# Side-chain substitutions in a nanobody directed at YdfQ

The site on YdfQ, a thioredoxin-like protein from Fusobacteriaceae, poses a problem of mixed chemistry. Acidic loops, largely nonpolar strand residues and a lysine-bearing helix share one surface, so a binder must cover hydrophobic groups while compensating the polar groups that it shields from water.

Target sequence: MELKEVKKGKFSFVYISRDDCSVCHVLLPKLKKLSERYPKADFIGIDLEVVPQAAGEFSVFSIPALIVYSEGKELYRGARFFNMGELEGKLDRYYSAIFD

Starting nanobody sequence: DVQLVESGGGLVQAGGSLGLSCAASGTIFRIYAMGWYRQAPGKQREMVATSDSRGRINYADSAKGRFTISRDNAKNTVYLQMNSLKPEDTAVYYCNYDDLSSGGVIRYYWGQGTQVTVSS

Computed backbone of the complex, before any changes:
């Protein structure tokens, strides 16, 4: 899958991280669990050690980053420290609007 | 697409052992990372064991010294060996794995779960 194609799905969570990032390792399981509430969404990860050019493609300057896309349109972007309650509220609204 | 199927659950007496397996079907490219999680009735799903992209293994405190995660890459299968089981280990166990595509994109898959019941 090309990096550009990651943005084109109907509803996608793009988690951008690095393997040497301890905060990234703590956050990932929480996001994996959260993603179960959105079964029609794609949850996609990118490791910047494996794909360094993704930092430019997604305009990511801080990690961990989470970016939400629907059909090429960026709906949400967060980096480093997340308010999980705020994120859940936004995801619930986006998911309902796209699939209801 | 990819389906993960857990197996090996069942009823076991306290102090006993169970081996869980999680097989992936469909087209996968490369297992990047994997893990086992569990959820007891009325509780939140919690991490049990993970193996990251470099093969570093992390266990929940409740599992350390008793559980062992492993993999067979040829079969696209992940295992959890559970020894010295306690009633507190009773839960539905879920596998999760991260599939790294040739383009460097990671996809996350969950299994449907297998019940483990430990009687006293």
């Amino acid at each position: 899958m090309e990096l550009k194609e990651v943005k084109k799905g109907k509803f996608s969570f793009v988690y951008i991280s690095r393997d040497d990032c301890s905060v990234c390792h703590v956050l990932l399981p929480k996001l994996k669990k959260l993603s179960e509430r959105y079964p029609k969404a794609d949850f996609i990860g990118i490791d910047l050690e494996v794909v360094p050019q993704a930092a430019g493609e997604f305009s990511v300057f801080s990690i961990p980053a989470l970016i939400v896309y629907s059909e090429g349109k960026e709906l949400y972007r967060g980096a480093r420290f997340f308010n999980m309650g705020e994120l859940e509220g936004k995801l619930d609204r986006y998911y309902s609007a796209i699939f209801d | 697409d990819v389906q993960l199927v857990e197996s090996g659950g069942g009823l076991v007496q306290a102090g006993g052992s169970l081996g869980l397996s999680c097989a992936a079907s469909g087209t996968i490219f490369r297992i990047y990372a994997m893990g086992w999680y569990r959820q007891a009735p009325g509780k939140q799903r919690e991490m049990v064991a993970t193996s990251d992209s470099r093969g570093r293994i992390n266990y929940a405190d409740s599992a350390k010294g008793r559980f062992t995660i492993s993999r067979d890459n040829a079969k696209n299968t992940v295992y959890l060996q559970m020894n010295s089981l306690k009633p507190e280990d009773t839960a539905v166990y879920y596998c999760n794995y991260d599939d790294l595509s040739s383009g460097g994109v990671i996809r996350y898959y969950w299994g449907q779960g297998t019940q483990v019941t430990v009687s006293s």

All structures are computed models, and the binding outcomes are predictions drawn from them rather than measurements. Numbering runs sequentially along each chain and follows no antibody scheme. Every substitution is in the binder, and each variant is compared with the reference, the best design up to that point.

## 1. Isoleucine 106 to phenylalanine

Changing isoleucine 106 to phenylalanine likely disfavors complex formation. In CDR3, Ile106 rests against target Gly45 and shares a backbone hydrogen bond with it. The variant cannot be placed reliably on the target, perhaps because the ring is too bulky for such a close approach. The starting design remains the reference.

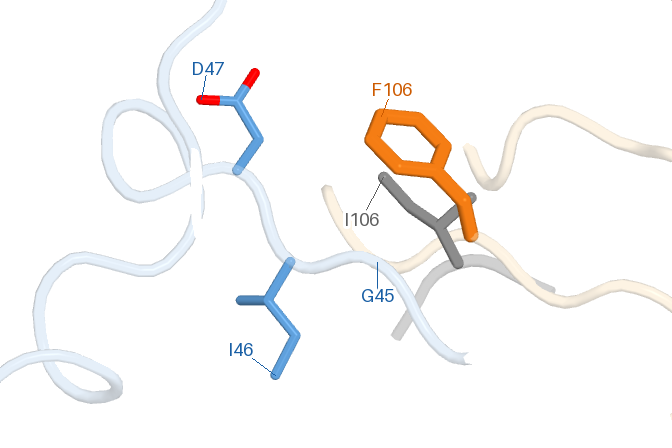
Isoleucine 106 (gray) to phenylalanine (orange), with target Gly45, Ile46 and Asp47 in blue. Only one of the repeated predictions is pictured each time, with dashes for its possible hydrogen bonds; the text counts only contacts that most of the models share.

## 2. Serine 53 to glutamate

For binding to the target, serine 53 to glutamate is predicted to be harmful. Ser53 in CDR2 hydrogen-bonds to target Asp19, and a carboxylate here would plausibly repel that acid. The variant's binding geometry is uncertain, and serine stays.

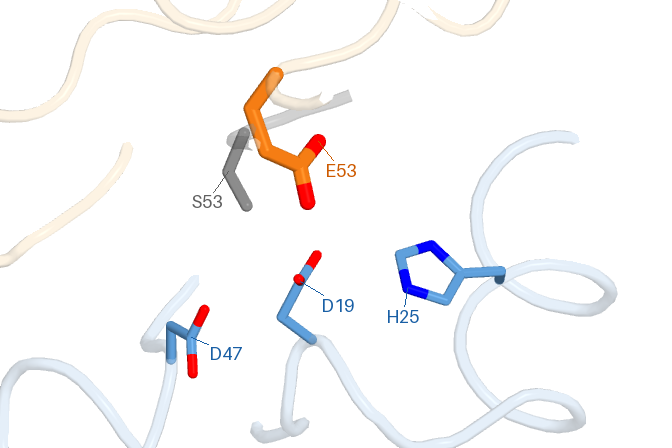
Serine 53 to glutamate, with target Asp19, His25 and Asp47.

## 3. Aspartate 52 to serine and glycine 103 to aspartate

Against the reference, the variant with aspartate 52 to serine and glycine 103 to aspartate is predicted to bind more tightly. In CDR2, Ser52 replaces a like-charge approach to target Asp19 with a hydrogen bond, and binder Arg56 gains contact with target Asp20. In CDR3, Asp103 lies against target Met1, which glycine only grazed. Either substitution could contribute, and both enter the reference.

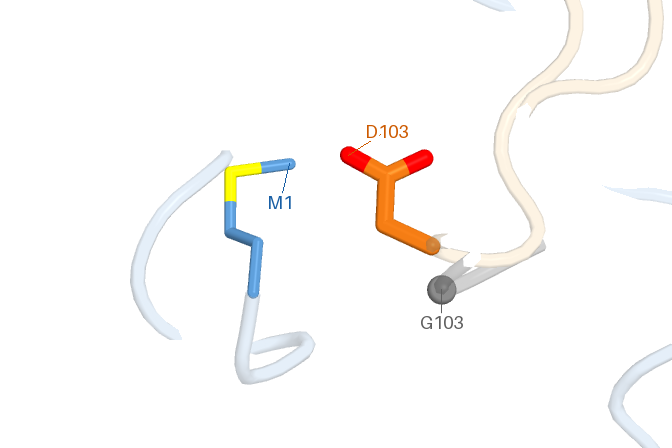
Glycine 103 to aspartate, with target Met1.

## 4. Serine 52 to glutamate

For the serine 52 to glutamate variant, the computed affinity holds steady. Glu52 gives up the hydrogen bond to target Asp19 and puts negative charge near it again, but reaches far enough to hydrogen-bond to target His25. These effects may cancel. Ser52 is retained.

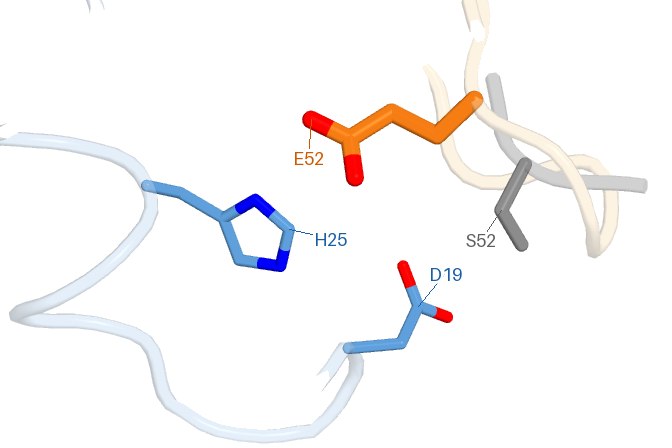
Serine 52 to glutamate, with target Asp19 and His25.

## 5. Alanine 33 to arginine and asparagine 58 to histidine

Following alanine 33 to arginine and asparagine 58 to histidine, the modeled complex shows greatly impaired binding. In the reference, Ala33 in CDR1 has no persistent target contact, and Asn58 in CDR2 only brushes target His25. The variant yields no dependable arrangement, so its contacts cannot explain the loss. The pair is set aside.

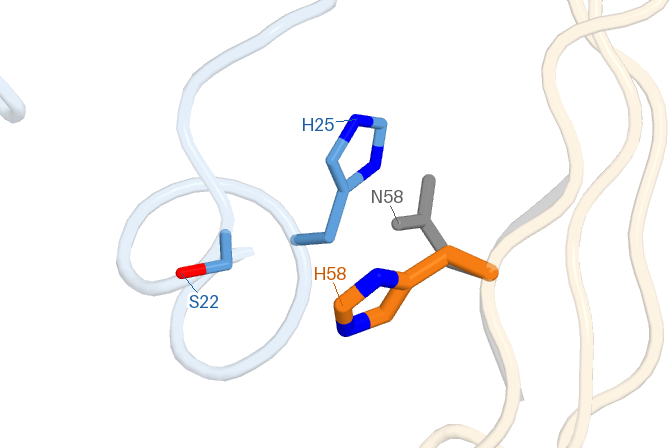
Asparagine 58 to histidine, with the variant laid onto the reference pose beside target Ser22 and His25.

## 6. Isoleucine 31 to valine and asparagine 58 to histidine

Combining isoleucine 31 to valine with asparagine 58 to histidine likely favors complex formation. His58 hydrogen-bonds to the backbone of target Asp19 and both hydrogen-bonds to and packs against target His25, as suits a flat, polar ring. Position 31 in CDR1 makes no lasting contact with either side chain, although an indirect effect remains possible. Both substitutions are carried forward.

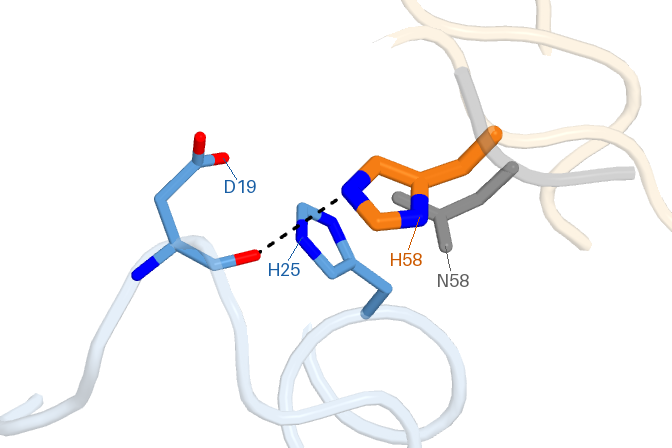
Asparagine 58 to histidine, with target Asp19 and His25.

## 7. Phenylalanine 29 to glycine

For target binding, phenylalanine 29 to glycine is predicted to be beneficial. Neither residue at this CDR1 position engages the target consistently, which suggests an effect on loop shape or binder orientation. Elsewhere, binder Arg107 gains a salt bridge with target Asp42 and contact with target Ile44. Binder Arg45 loses both a like-charge approach to target Lys33 and a salt bridge with target Glu36. Gly29 joins the reference.

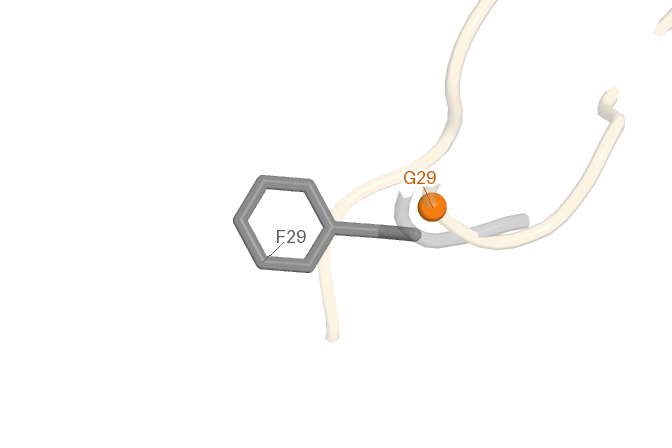
Phenylalanine 29 to glycine, with no target residue near enough to be drawn.

## 8. Tyrosine 32 to aspartate and isoleucine 106 to valine

Relative to the reference, the variant with tyrosine 32 to aspartate and isoleucine 106 to valine is expected to bind far more weakly. Tyr32 in CDR1 lies against target Asp47 and hydrogen-bonds to it, while binder Ile106 covers target Gly45 and Ile46. No trustworthy geometry emerges for the variant. Aspartate may repel the target acid and valine may fill less space, but their effects cannot be separated. Neither is kept.

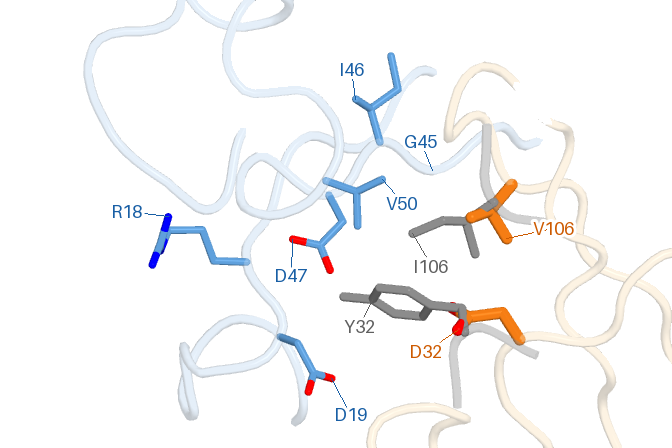
Isoleucine 106 to valine and tyrosine 32 to aspartate, with target residues including Gly45, Ile46 and Asp47.

## 9. Leucine 100 to methionine and valine 105 to tyrosine

With leucine 100 to methionine and valine 105 to tyrosine, both in CDR3, the predicted affinity declines. Met100 preserves contact with target Val50. Whereas Val105 rests on target Ile44, Tyr105 also reaches target Met1, Leu3, Val6 and Ile46 and hydrogen-bonds to the target's N-terminal backbone. Binder Ile106 loses contact with target Ile46, possibly through crowding. The broader contact, even with gains at binder Arg45 and Asn96, brings no net benefit, and the reference stands.

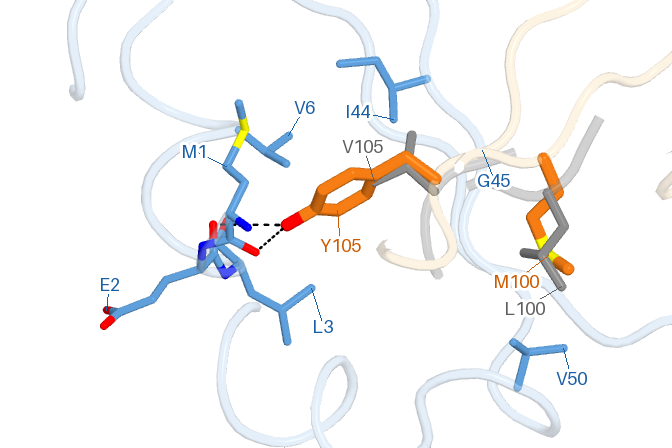
Valine 105 to tyrosine and leucine 100 to methionine, with target residues including Met1, Leu3, Ile44 and Val50.

## 10. Serine 52 to glycine and leucine 100 to glutamine

After serine 52 to glycine and leucine 100 to glutamine, the complex shows impaired binding in the model. Gly52 lacks the hydroxyl that bonded to target Asp19, and polar Gln100 only skims target Val50, where leucine made nonpolar contact. Either loss could matter, and both substitutions are dropped.

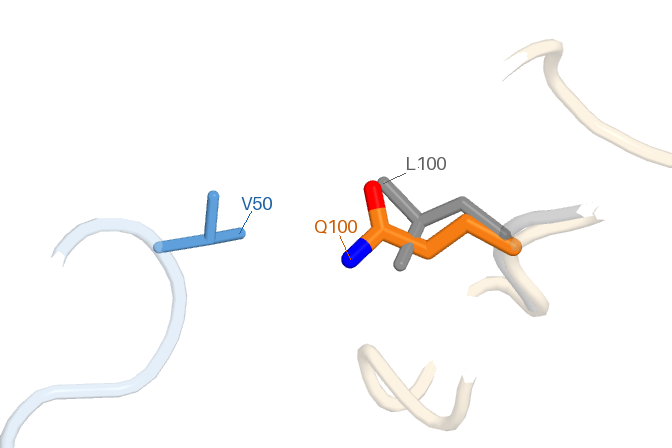
Leucine 100 to glutamine, with target Val50.

## 11. Tyrosine 32 to valine

Changing tyrosine 32 to valine is predicted to strongly disfavor complex formation. Valine has neither the ring nor the hydroxyl with which Tyr32 engages target Asp47, and the variant has no well-defined placement. This single substitution points to tyrosine as an anchor, and the reference keeps it.

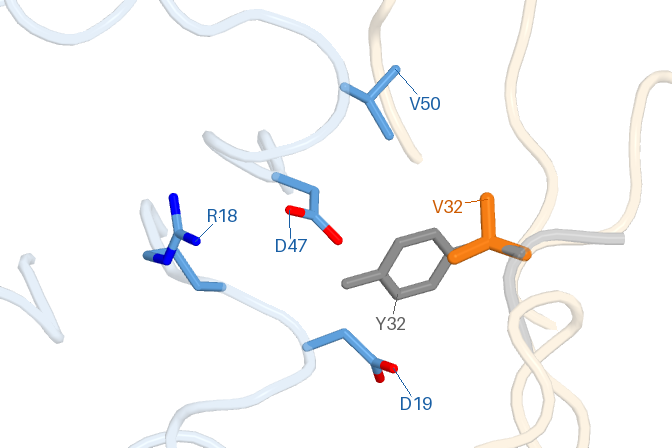
Tyrosine 32 to valine, with target Arg18, Asp19, Asp47 and Val50.

## 12. Alanine 33 to arginine

For binding to YdfQ, alanine 33 to arginine is computed to be beneficial. Where alanine had no stable partner, Arg33 forms a salt bridge with target Asp19 and lies against target His25. Binder Arg56 relinquishes its own bridge to that acid, and binder His58 loses its hydrogen bond to that histidine. Arg33 is adopted.

The same Arg33 and His58 pair fares very poorly in variant 5, which lacks binder Val31 and Gly29. Those CDR1 changes may let the loop accommodate the long side chain.

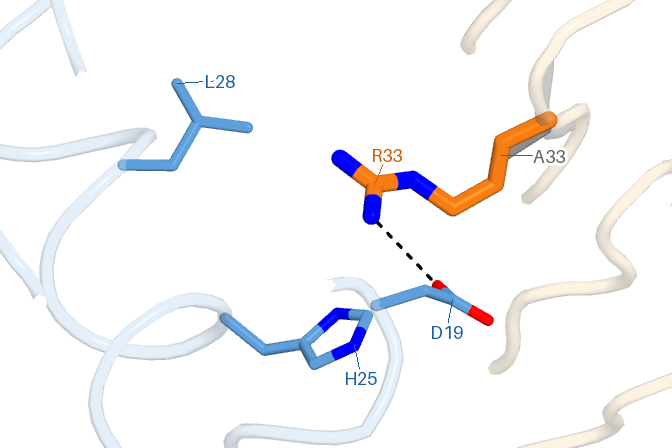
Alanine 33 to arginine, with target Asp19, His25 and Leu28.

## 13. Tyrosine 32 to threonine and arginine 56 to leucine

Compared with the reference, the variant with tyrosine 32 to threonine and arginine 56 to leucine is predicted to bind much more weakly. Thr32 loses contact with target Asp47, presumably because its hydroxyl sits on too short a side chain. Leu56 touches target Asp19 and Asp20 but cannot replace the arginine's salt bridge with target Glu49. The bridge from binder Arg107 to target Asp42 also disappears. Neither substitution is retained.

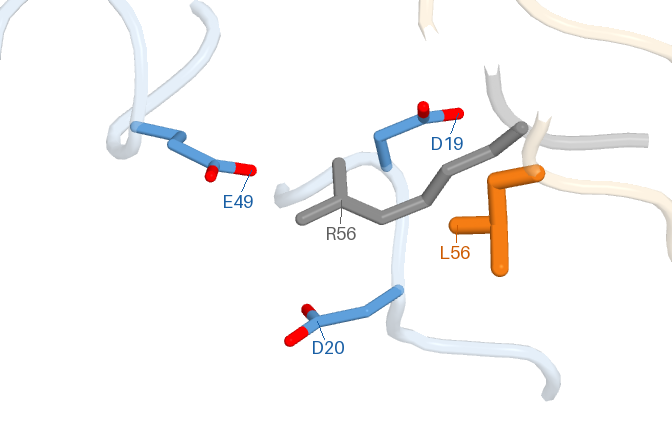
Arginine 56 to leucine, with target Asp19, Asp20 and Glu49.

## 14. Glycine 104 to leucine and isoleucine 106 to valine

For the variant with glycine 104 to leucine and isoleucine 106 to valine, the modeled affinity declines. In CDR3, Leu104 meets target Met1, Glu2, Leu3 and Val51, whereas glycine made only marginal contacts. Val106 keeps the backbone bond to target Gly45 but no longer reaches target Ile46 or Asp47. The lost packing, or the loss of glycine's flexibility, may outweigh the additions. The reference is unchanged.

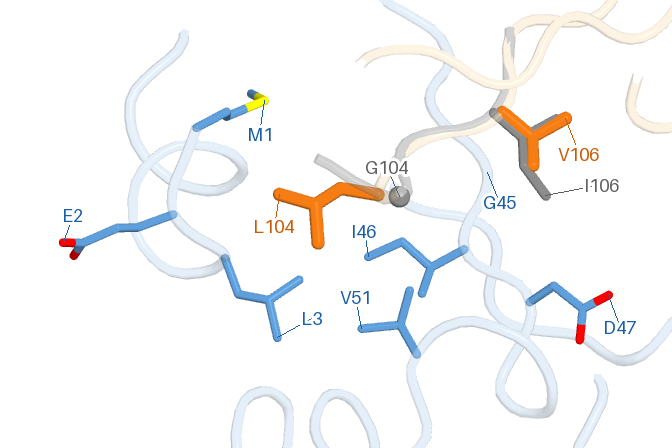
Glycine 104 to leucine and isoleucine 106 to valine, with target residues including Met1, Leu3, Gly45, Ile46 and Val51.

## 15. Tyrosine 32 to methionine and glycine 104 to arginine

Following tyrosine 32 to methionine and glycine 104 to arginine, predicted binding is severely impaired. Met32 lies against target Asp47 and Val50 but lacks tyrosine's hydrogen bond, while Arg104 adds contact with target Val51. Packing alone may be insufficient at position 32, although the arginine could share responsibility. Both are discarded.

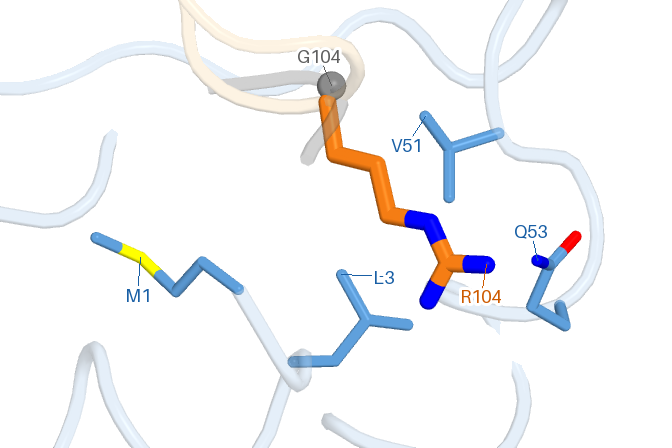
Glycine 104 to arginine, with target Met1, Leu3, Val51 and Gln53.

## 16. Histidine 58 to asparagine

Returning histidine 58 to asparagine likely leaves complex formation about the same. Asn58 gives up the ring's packing but keeps the bond to the backbone of target Asp19, and adds hydrogen bonds to that residue's side chain and to target His25. Binder Arg56 loses its bridge to target Glu49. The exchanges appear to balance in this background, and His58 stays.

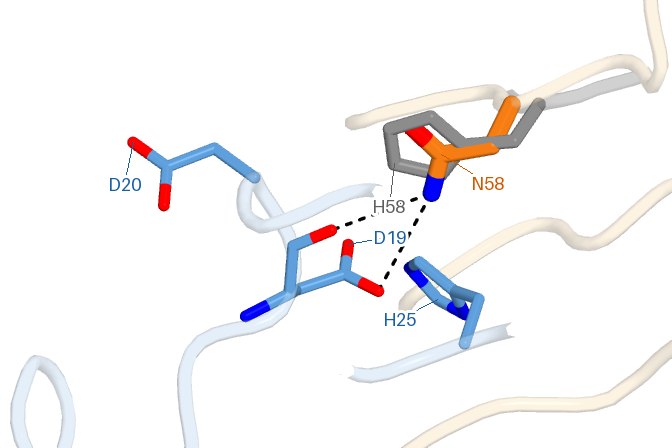
Histidine 58 to asparagine, with target Asp19, Asp20 and His25.

## 17. Aspartate 103 to glycine and tyrosine 108 to phenylalanine

For binding to the target, aspartate 103 to glycine with tyrosine 108 to phenylalanine is predicted to be inconsequential. Gly103 retains only a glancing contact with target Met1. In CDR3, Phe108 covers target Leu28, Phe43 and Gly45 as tyrosine does, and adds target Ile44. The hydroxyl seems dispensable, unless the two substitutions offset each other. Neither is carried forward.

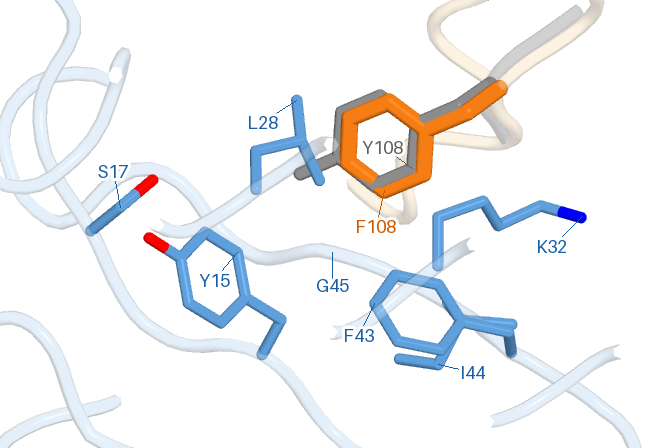
Tyrosine 108 to phenylalanine, with target residues including Leu28, Phe43, Ile44 and Gly45.

## 18. Arginine 56 to asparagine

The arginine 56 to asparagine variant and the reference are expected to bind about equally well. Asn56 trades contact with target Asp20 and a salt bridge with target Glu49 for a hydrogen bond to target Asp19. A neutral donor thus appears adequate beside these acids. Arg56 remains.

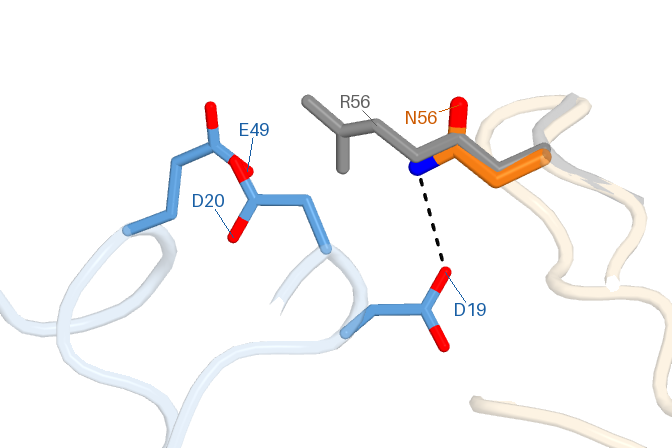
Arginine 56 to asparagine, with target Asp19, Asp20 and Glu49.

## The resulting design

The best design carries phenylalanine 29 to glycine, isoleucine 31 to valine, alanine 33 to arginine, aspartate 52 to serine, asparagine 58 to histidine and glycine 103 to aspartate. It is predicted to bind far better than the starting nanobody, and its interface is modeled with confidence.

Final sequence: DVQLVESGGGLVQAGGSLGLSCAASGTIGRVYRMGWYRQAPGKQREMVATSSSRGRIHYADSAKGRFTISRDNAKNTVYLQMNSLKPEDTAVYYCNYDDLSSDGVIRYYWGQGTQVTVSS

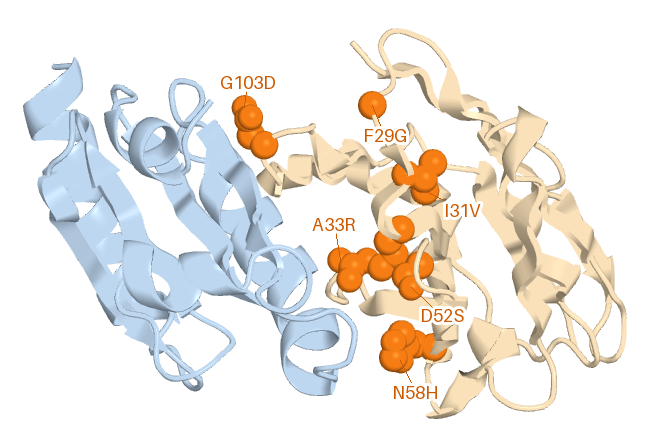
The whole final complex, with the target in pale blue, the binder in pale orange and the side chains that differ from the start as orange spheres.

## What this target asks of a binder

At the target's acidic patch, the predictions favor hydrogen-bond donors and well-placed positive charge. Binder Tyr32 against target Asp47 is the clearest preference, since every variant that replaces it fares far worse. Binder Ser52, His58 and Arg33 surround target Asp19, although the benefit of Arg33 is seen only alongside binder Gly29 and Val31. Binder positions 56 and 58 each tolerate asparagine.

Along the target strand and neighboring helix, the predictions favor closely fitted nonpolar groups: valine at binder position 105, isoleucine at 106 with its backbone bonded to target Gly45, and an aromatic ring at 108. Binder Arg107 adds a salt bridge to target Asp42, while framework Tyr37 and Trp110 cover target Leu28, Pro29 and Lys32.

The predictions argue against glutamate at binder position 53, though it is tolerated at 52, where it finds a hydrogen-bond partner. They also discourage extra bulk at binder positions 104 to 106, with the caveat that 104 and 105 are enlarged only alongside other substitutions. Reaching more of the target's surface does not in itself improve predicted binding.